Minibinder edits against a Bacillales cupin domain

The target is a cupin type-1 domain-containing protein from Bacillales, and the sequence may cover only one domain of it.

Target sequence: MLVPGLTAGHYEDCPVHKIAAADKNKFVLLCDGKTLPFVSVIEIFDKDGKTPPNTHADAHEYFYVIAGEGIAAVDGKSIPIKPGSFFVVDPGHVHEVHNTGEGRLYVLTTMVPDEKFSDLILAGPKASLDEEDLRVLRGV

Starting binder sequence: DDDDDDDDDDEEEEEIVAEAEYAMRMKKHMFLNLNKEPSDGLKEEFIEFLQRYVRDIIEEHGLSKKDARRARRVMRDVLKDL

In silico complex, binder last:
């Protein structure tokens, strides 16, 4: 950290990981919950990519759709999501996010607190942003 | 009759196994966050839960013997430090 009181960067310089090697989803780790009281990522879903059903004991999870289209399901009820959609999942509620579009789905996701999600991401295989990701993220 | 499968089936099953690994790692993560110091009995219940999960994935997708073994190996790897 070069400037006290400020954490800053650019997504192109951030670590990129998958949780499983052949997974269709990858995470750009913007804000690491080891150094901040939350984690924030760009979650990138390849075609047909989805999260497993998941819940967090103490964290609120905020989602903002940057690009692409999909569905968010919370406790079995689904809503469509598109660029500019946002939603927050309260602790203890089961949710899923599915890419249902023809391209990739890009979602800014923040969990407060982290609940070691940064560690889960960093423990997985390294990945990278490709030309399609850069084209999409630079064009928004 | 000879097996006419080609590499396409292997790639599809690899994706299924990779999705299952992601799900199992997330389920373990959630289990440990909900249960900071789980008893041996509670750990055993979680192990049985993942065993059922893997069995269901194998049956639902009709995984080959090779990929069913891979899915079970991934489960054991996920569970090794539980």

Nothing here is measured in an experiment; all structures and binding effects are computational predictions.

The first mutant, Ala23Leu, underperforms the starting design in silico. The edit enlarges a small side chain in the binder's first helix. Neither version has a reliable placement on the target, so contacts cannot explain the difference. The starting design remains the baseline, the best design so far and the one on which each new mutant is built.

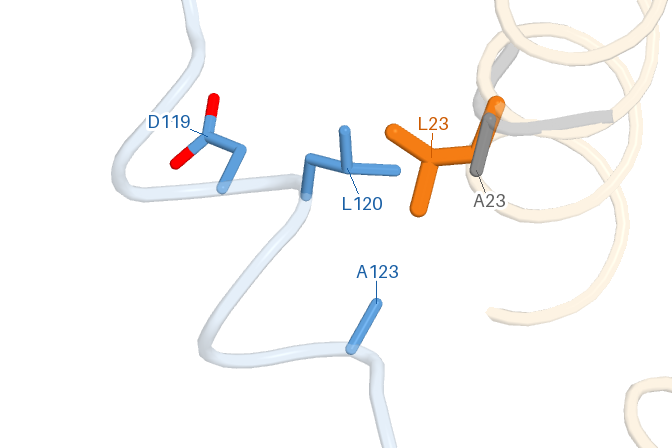
Ala23Leu near target Asp119, Leu120 and Ala123, with the old binder overlaid on the new pose, the old side chain gray, the new one orange and target residues blue. Only one of the repeated predictions is pictured each time, with dashes for its possible hydrogen bonds; the text counts only contacts that most of the models share.

With Glu21Tyr/Arg25Ile/Asn33Pro, predicted binding is reduced. The mutant trades two charged residues of the first helix for more hydrophobic ones and adds a proline, which lacks the backbone NH used in helical hydrogen bonds. Its placement is as uncertain as the baseline's, and no single edit can be blamed.

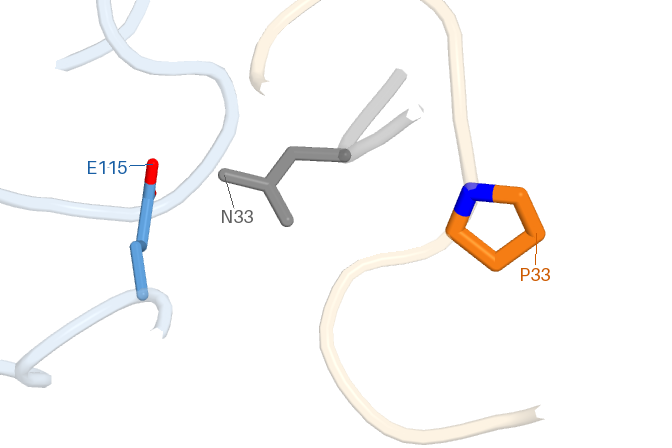
Asn33Pro beside target Glu115.

Glu21Ile is predicted to be deleterious. It replaces a helix-friendly acid with a branched hydrophobic residue, and the binder still finds no dependable position on the target. There are no trustworthy contacts to interpret.

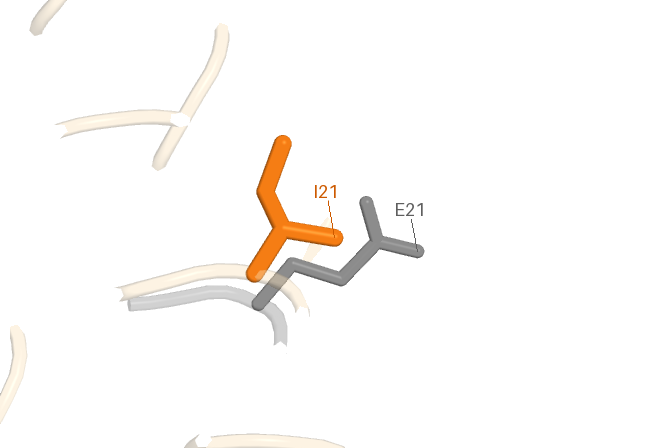
Glu21Ile, with the old binder overlaid on the new pose and no target residue close enough to draw.

Met26Phe underperforms the baseline in silico. This edit keeps hydrophobic character in the first helix but exchanges a flexible chain for a rigid ring. The docking is uncertain with either residue, leaving the cause unresolved.

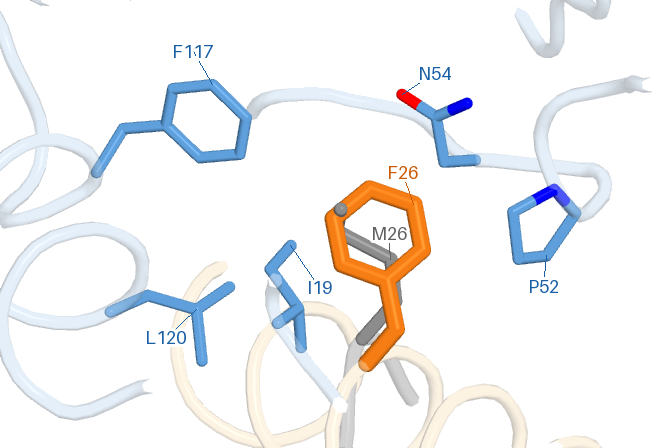
Met26Phe among target Ile19, Pro52, Asn54, Phe117 and Leu120.

Predicted binding is reduced for Asn33Arg. A long, positively charged side chain replaces a short neutral amide late in the first helix, without producing a well-defined complex. The starting design stays as the baseline.

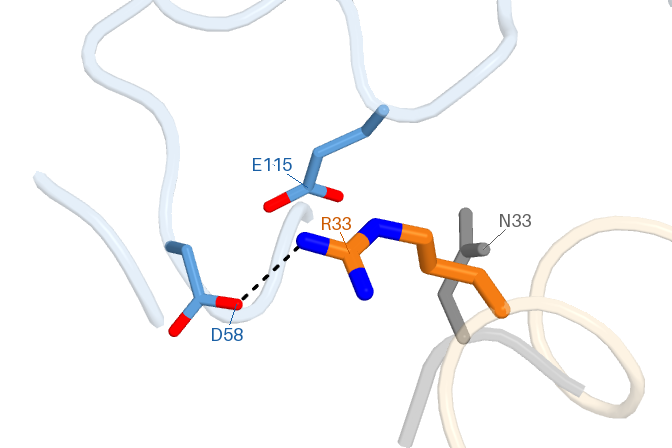
Asn33Arg near target Asp58 and Glu115.

Ala18Gly is predicted to be beneficial and becomes the baseline. The binder now has a credible pose, with its first helix lying against target loops and Gly18 just grazing target Ala20, Ala22 and Asp23. Glycine usually costs helix stability and offers almost no surface for packing. A reasonable inference is that removing the methyl group lets the helix come closer to this loop, so that neighbouring side chains can engage.

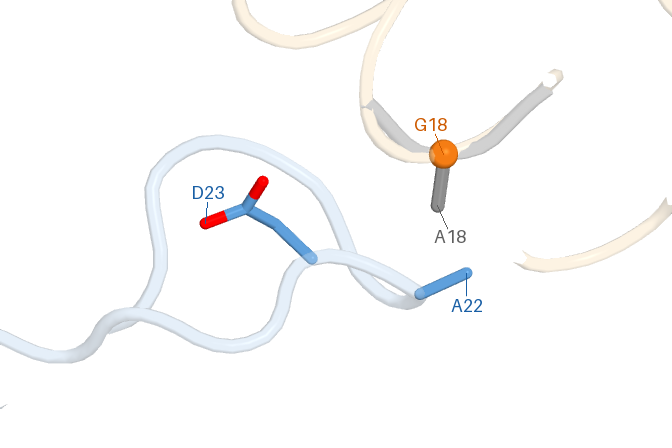
Ala18Gly next to target Ala22 and Asp23.

Met26Arg underperforms the new baseline in silico. Binder Met26 rests against target Pro52, Asn54, Phe117 and Leu120, a largely nonpolar patch, and with arginine the pose becomes unreliable. Burying a charge there is probably costly. Since phenylalanine also fares worse, albeit in the poorly docked starting design, methionine's shape and flexibility may matter along with its hydrophobicity.

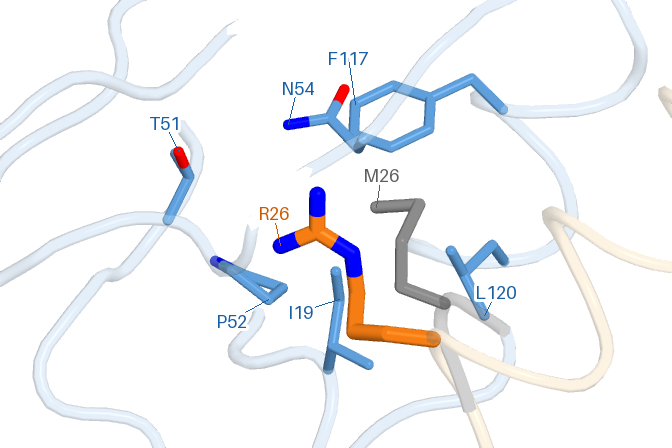
Met26Arg surrounded by target Ile19, Thr51, Pro52, Asn54, Phe117 and Leu120.

For Met30His, predicted binding is sharply reduced. Binder Met30, one helical turn beyond Met26, lies against target Asn54 and Thr55, and the mutant loses the defined binding mode. Although these target residues are polar, a flexible thioether chain may follow the loop's surface better than a stiff imidazole ring.

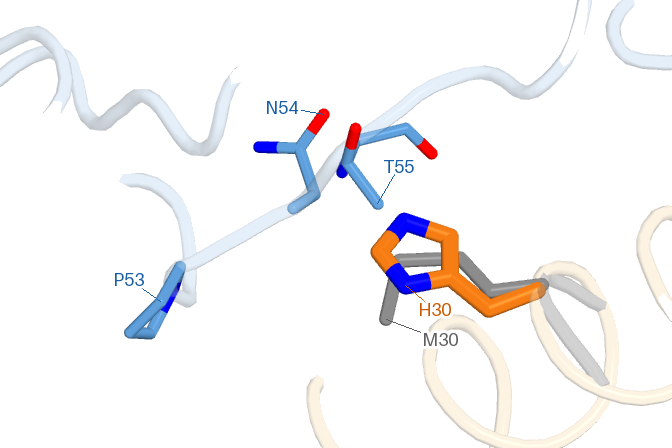
Met30His by target Pro53, Asn54 and Thr55, with the mutant overlaid on the earlier design's pose.

Glu15Tyr/Glu21Leu/Met30Phe is predicted to be strongly deleterious. In the baseline, binder Glu15 forms a salt bridge with target Lys24, Glu21 leans on target Ala20, and Met30 covers target Asn54 and Thr55. The mutant has no trustworthy placement. A ring at position 30 again accompanies a large loss, but the two glutamate edits could also be responsible. The baseline still carries only Ala18Gly.

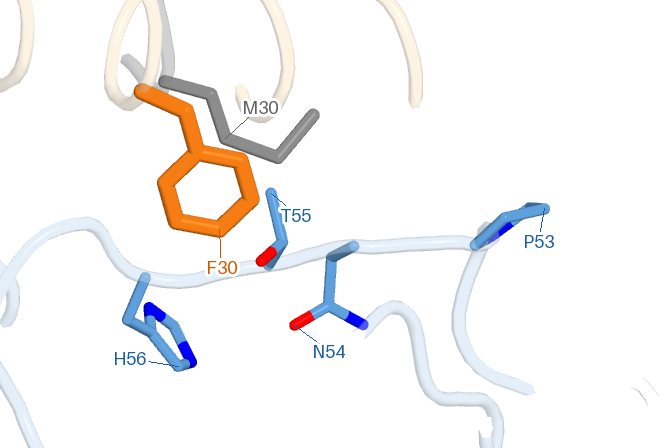
Met30Phe alongside target Pro53, Asn54, Thr55 and His56.

Tyr22Ile underperforms in silico. Binder Tyr22 spans target Ile19, Asp23 and Pro52, joining two separate stretches of loop, whereas the isoleucine mutant cannot be placed with confidence. The shorter, branched side chain probably lacks the reach and flat face needed to cover both.

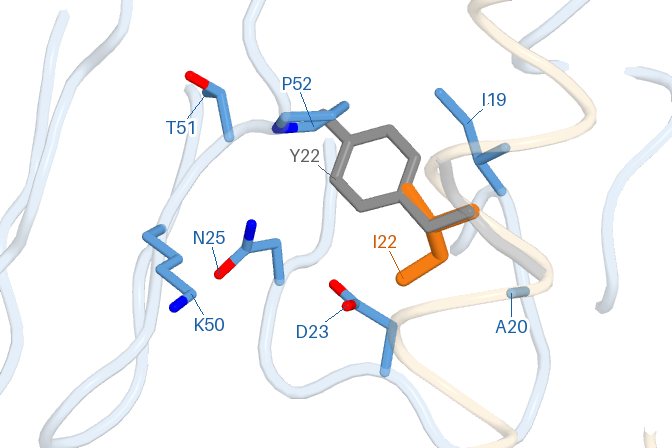
Tyr22Ile amid target Ile19, Asp23, Thr51 and Pro52, with the mutant overlaid on the earlier design's pose.

With Glu19Tyr, predicted binding is improved, and the edit joins the baseline. Binder Glu19 only brushes target Asp23 and Lys50, while Tyr19 settles against target Lys50 and Pro52. Aromatic rings sit well on proline and on the hydrocarbon part of lysine, so added packing is a plausible source of the gain. Removing a negative charge near target Asp23 may help too.

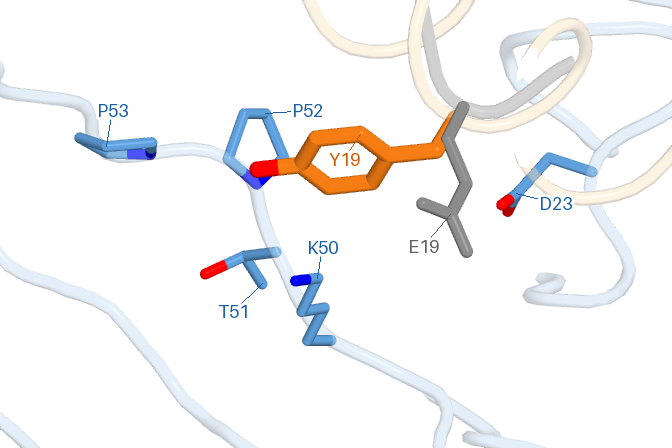
Glu19Tyr near target Asp23, Lys50, Thr51, Pro52 and Pro53.

Glu15Asp is predicted to be deleterious. In the current baseline, binder Glu15 makes only marginal contact with target Lys24, and the shorter Asp15 forms a salt bridge with it. The contacts therefore do not explain the loss. Aspartate's lower helix propensity is one possibility; in any case, a new ion pair does not guarantee a better design.

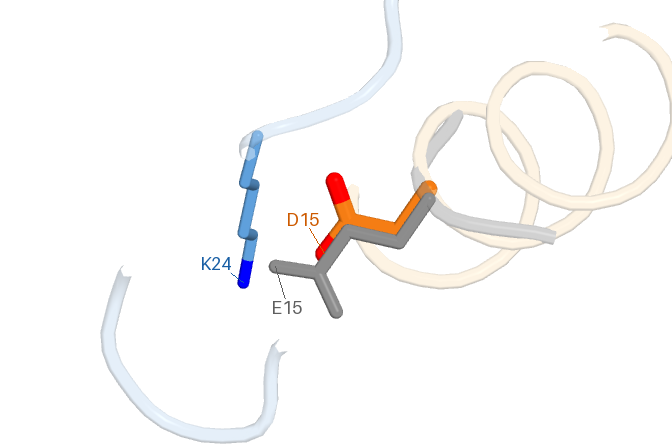
Glu15Asp with target Lys24.

Tyr19Arg is predicted to be roughly neutral. Binder Arg19 keeps the packing against target Lys50 and adds a hydrogen bond to the backbone of target Asp48. It also gives up target Pro52 and brings its positive charge close to that of Lys50, while binder Met26 loses contact with target Leu120. These changes seem to cancel, suggesting that position 19 accepts more than one large, non-acidic residue. The baseline keeps Tyr19.

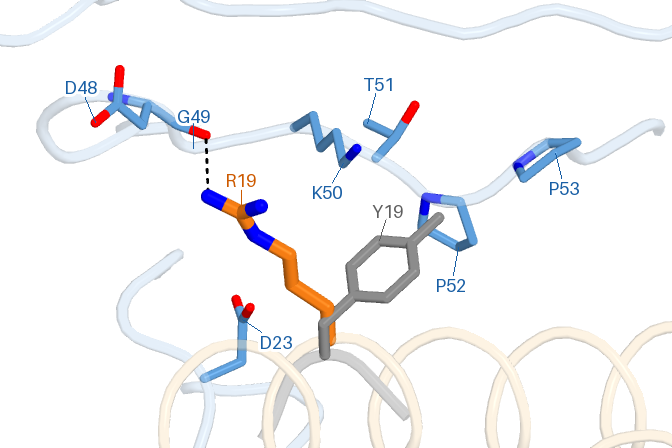
Tyr19Arg near target Asp48, Gly49, Lys50 and Pro52.

His29Tyr/Arg52Lys/Ala71Leu outperforms the baseline in silico, and all three edits are carried forward. Binder His29 hydrogen bonds to the backbone of target Glu115 and contacts target Lys116 and Leu120. Tyr29 retains the hydrogen bond and the Leu120 contact, and lies against target His56 and Phe117 in place of Lys116. Binder Met26 meanwhile loses its contact with target Leu120.

The larger ring plausibly suits this aromatic, nonpolar corner while preserving the polar anchor. Binder positions 52 and 71, in the second and third helices, make no lasting contact with the target before or after. They could still act through the binder's fold, so the gain cannot be assigned to Tyr29 alone.

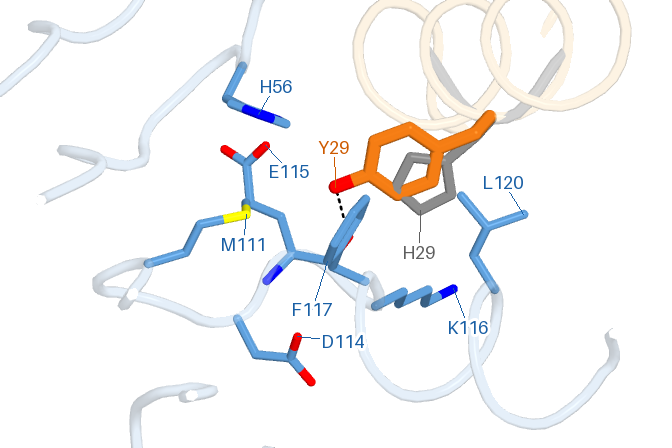
His29Tyr among target His56, Glu115, Lys116, Phe117 and Leu120.

Predicted binding is greatly reduced by Tyr19Leu/Ala23Asp/Tyr29Asp. In the baseline, binder Tyr19 and Ala23 both meet target Pro52, and Tyr29 sits against target His56, Phe117 and Leu120. The mutant no longer docks in a defined way. Removing two rings and placing acids against largely nonpolar surfaces could account for this, though the edits' separate effects are unknown.

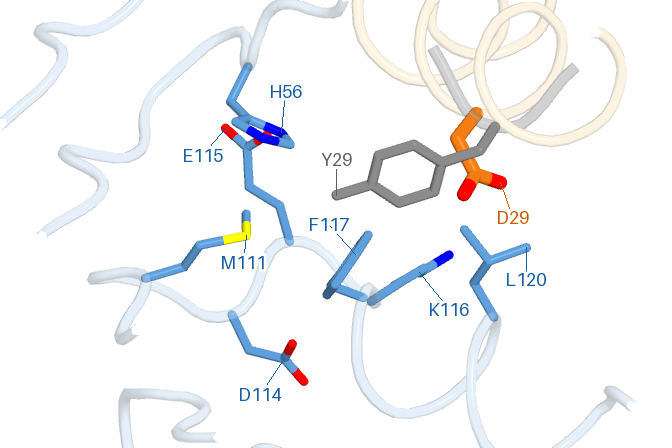
Tyr29Asp near target His56, Glu115, Phe117 and Leu120, with the mutant overlaid on the earlier design's pose.

Val74Ile is predicted to be beneficial and enters the baseline. This position is in the binder's third helix, and neither residue has a persistent contact with the target. The extra carbon might improve packing within the binder, but the interface contacts offer no explanation.

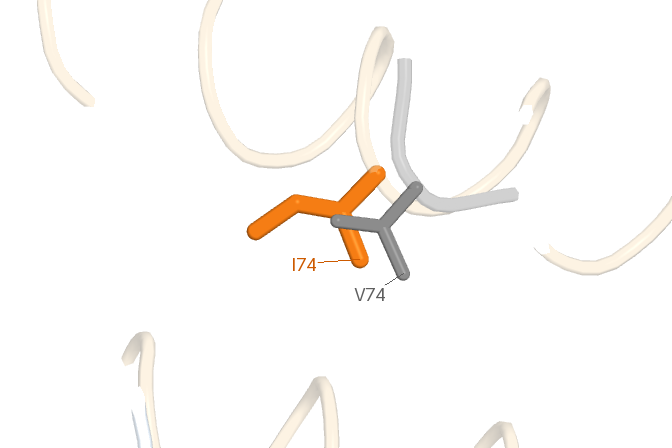
Val74Ile, with no target residue close enough to draw.

Glu14Met/Val17Asn/Gly18Phe underperforms in silico. Binder Glu14 and Val17 lightly touch target Ala22, and their replacements lose that contact. Phe18 presses against target Ala21 and Ala22 more substantially than glycine does, but the binder adopts a different pose. This fits the inference from Ala18Gly that the helix needs little bulk here, although the accompanying edits prevent a firm attribution.

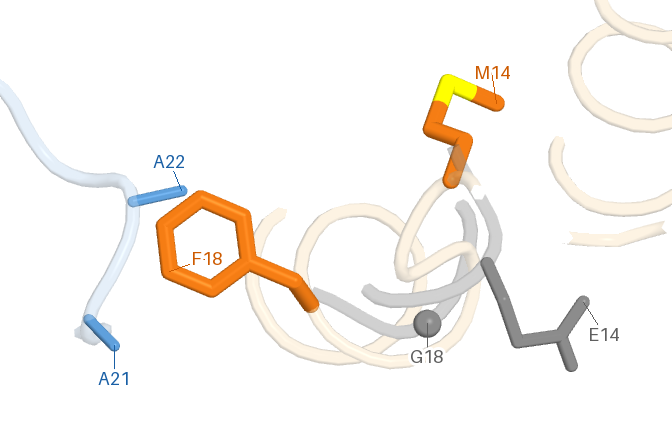
Gly18Phe and Glu14Met near target Ala21 and Ala22, with the old binder overlaid on the new pose.

Leu34Phe is predicted to be strongly deleterious. Binder Leu34, toward the end of the first helix, fits against target Ala57, whereas Phe34 only skims target Thr55 and Ala57. The pose shifts: binder Tyr19 leaves target Lys50 and Pro52 for target Ala22, binder Tyr22 picks up target Ala20, and binder Arg25 hydrogen bonds to the backbone of target Ile19. Binder Glu15 also moves away from the like charge of target Asp48. These gains evidently do not compensate, and the likely reading is that a ring too bulky for its site displaces the whole helix.

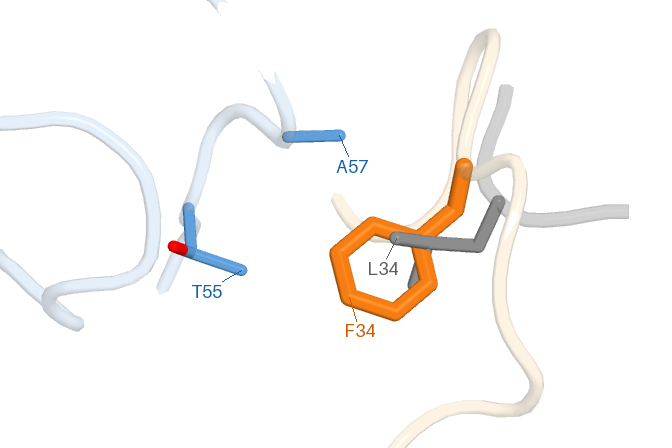
Leu34Phe beside target Thr55 and Ala57.

The best design overall is Ala18Gly/Glu19Tyr/His29Tyr/Arg52Lys/Ala71Leu/Val74Ile. It far outperforms the starting design in silico and has a confidently predicted interface.

Final binder sequence: DDDDDDDDDDEEEEEIVGYAEYAMRMKKYMFLNLNKEPSDGLKEEFIEFLQKYVRDIIEEHGLSKKDARRLRRIMRDVLKDL

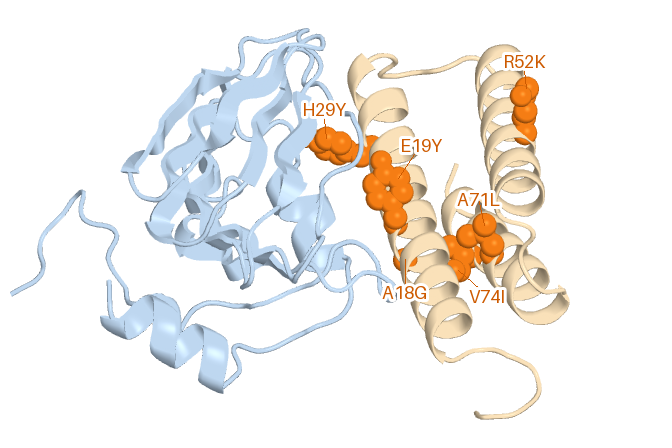
The whole final complex, with the target pale blue, the binder pale orange and side chains that differ from the start shown as orange spheres.

Against this target, the predictions favor a single helix laid across the loops at target Ile19 to Asp23 and Lys50 to Ala57, and reaching target Glu115, Phe117 and Leu120. At one end, they favor glycine at binder position 18, apparently for clearance, and a large residue at 19, where tyrosine and arginine perform similarly. Target Pro52 is a hub, met by binder Tyr19, Tyr22, Ala23 and Met26. The preferred side chains are an aromatic ring at binder position 22, flexible methionines at 26 and 30, and leucine at 34 against target Ala57. Tyrosine at 29 appears well matched to target His56, Phe117 and Leu120, though it is only tested together with other edits.

The polar anchors in the model are hydrogen bonds to the target's backbone, from binder Glu21 to target Ala21 and Ala22, and from binder Tyr29 and Asn33 to target Glu115. Binder Arg25 adds packing against target Ile19 and Ala20. Away from the interface, isoleucine is favored over valine at binder position 74, for reasons the contacts do not reveal.

The predictions argue against arginine at binder position 26, rings at 26, 30 or 34, a short branched residue at 22 and aspartate at 15. More tentatively, they disfavor bulk at 18 and acids at 23 and 29. An added salt bridge or a larger hydrophobic group is not enough by itself; the favored side chains are those that let the helix keep its seat along these loops.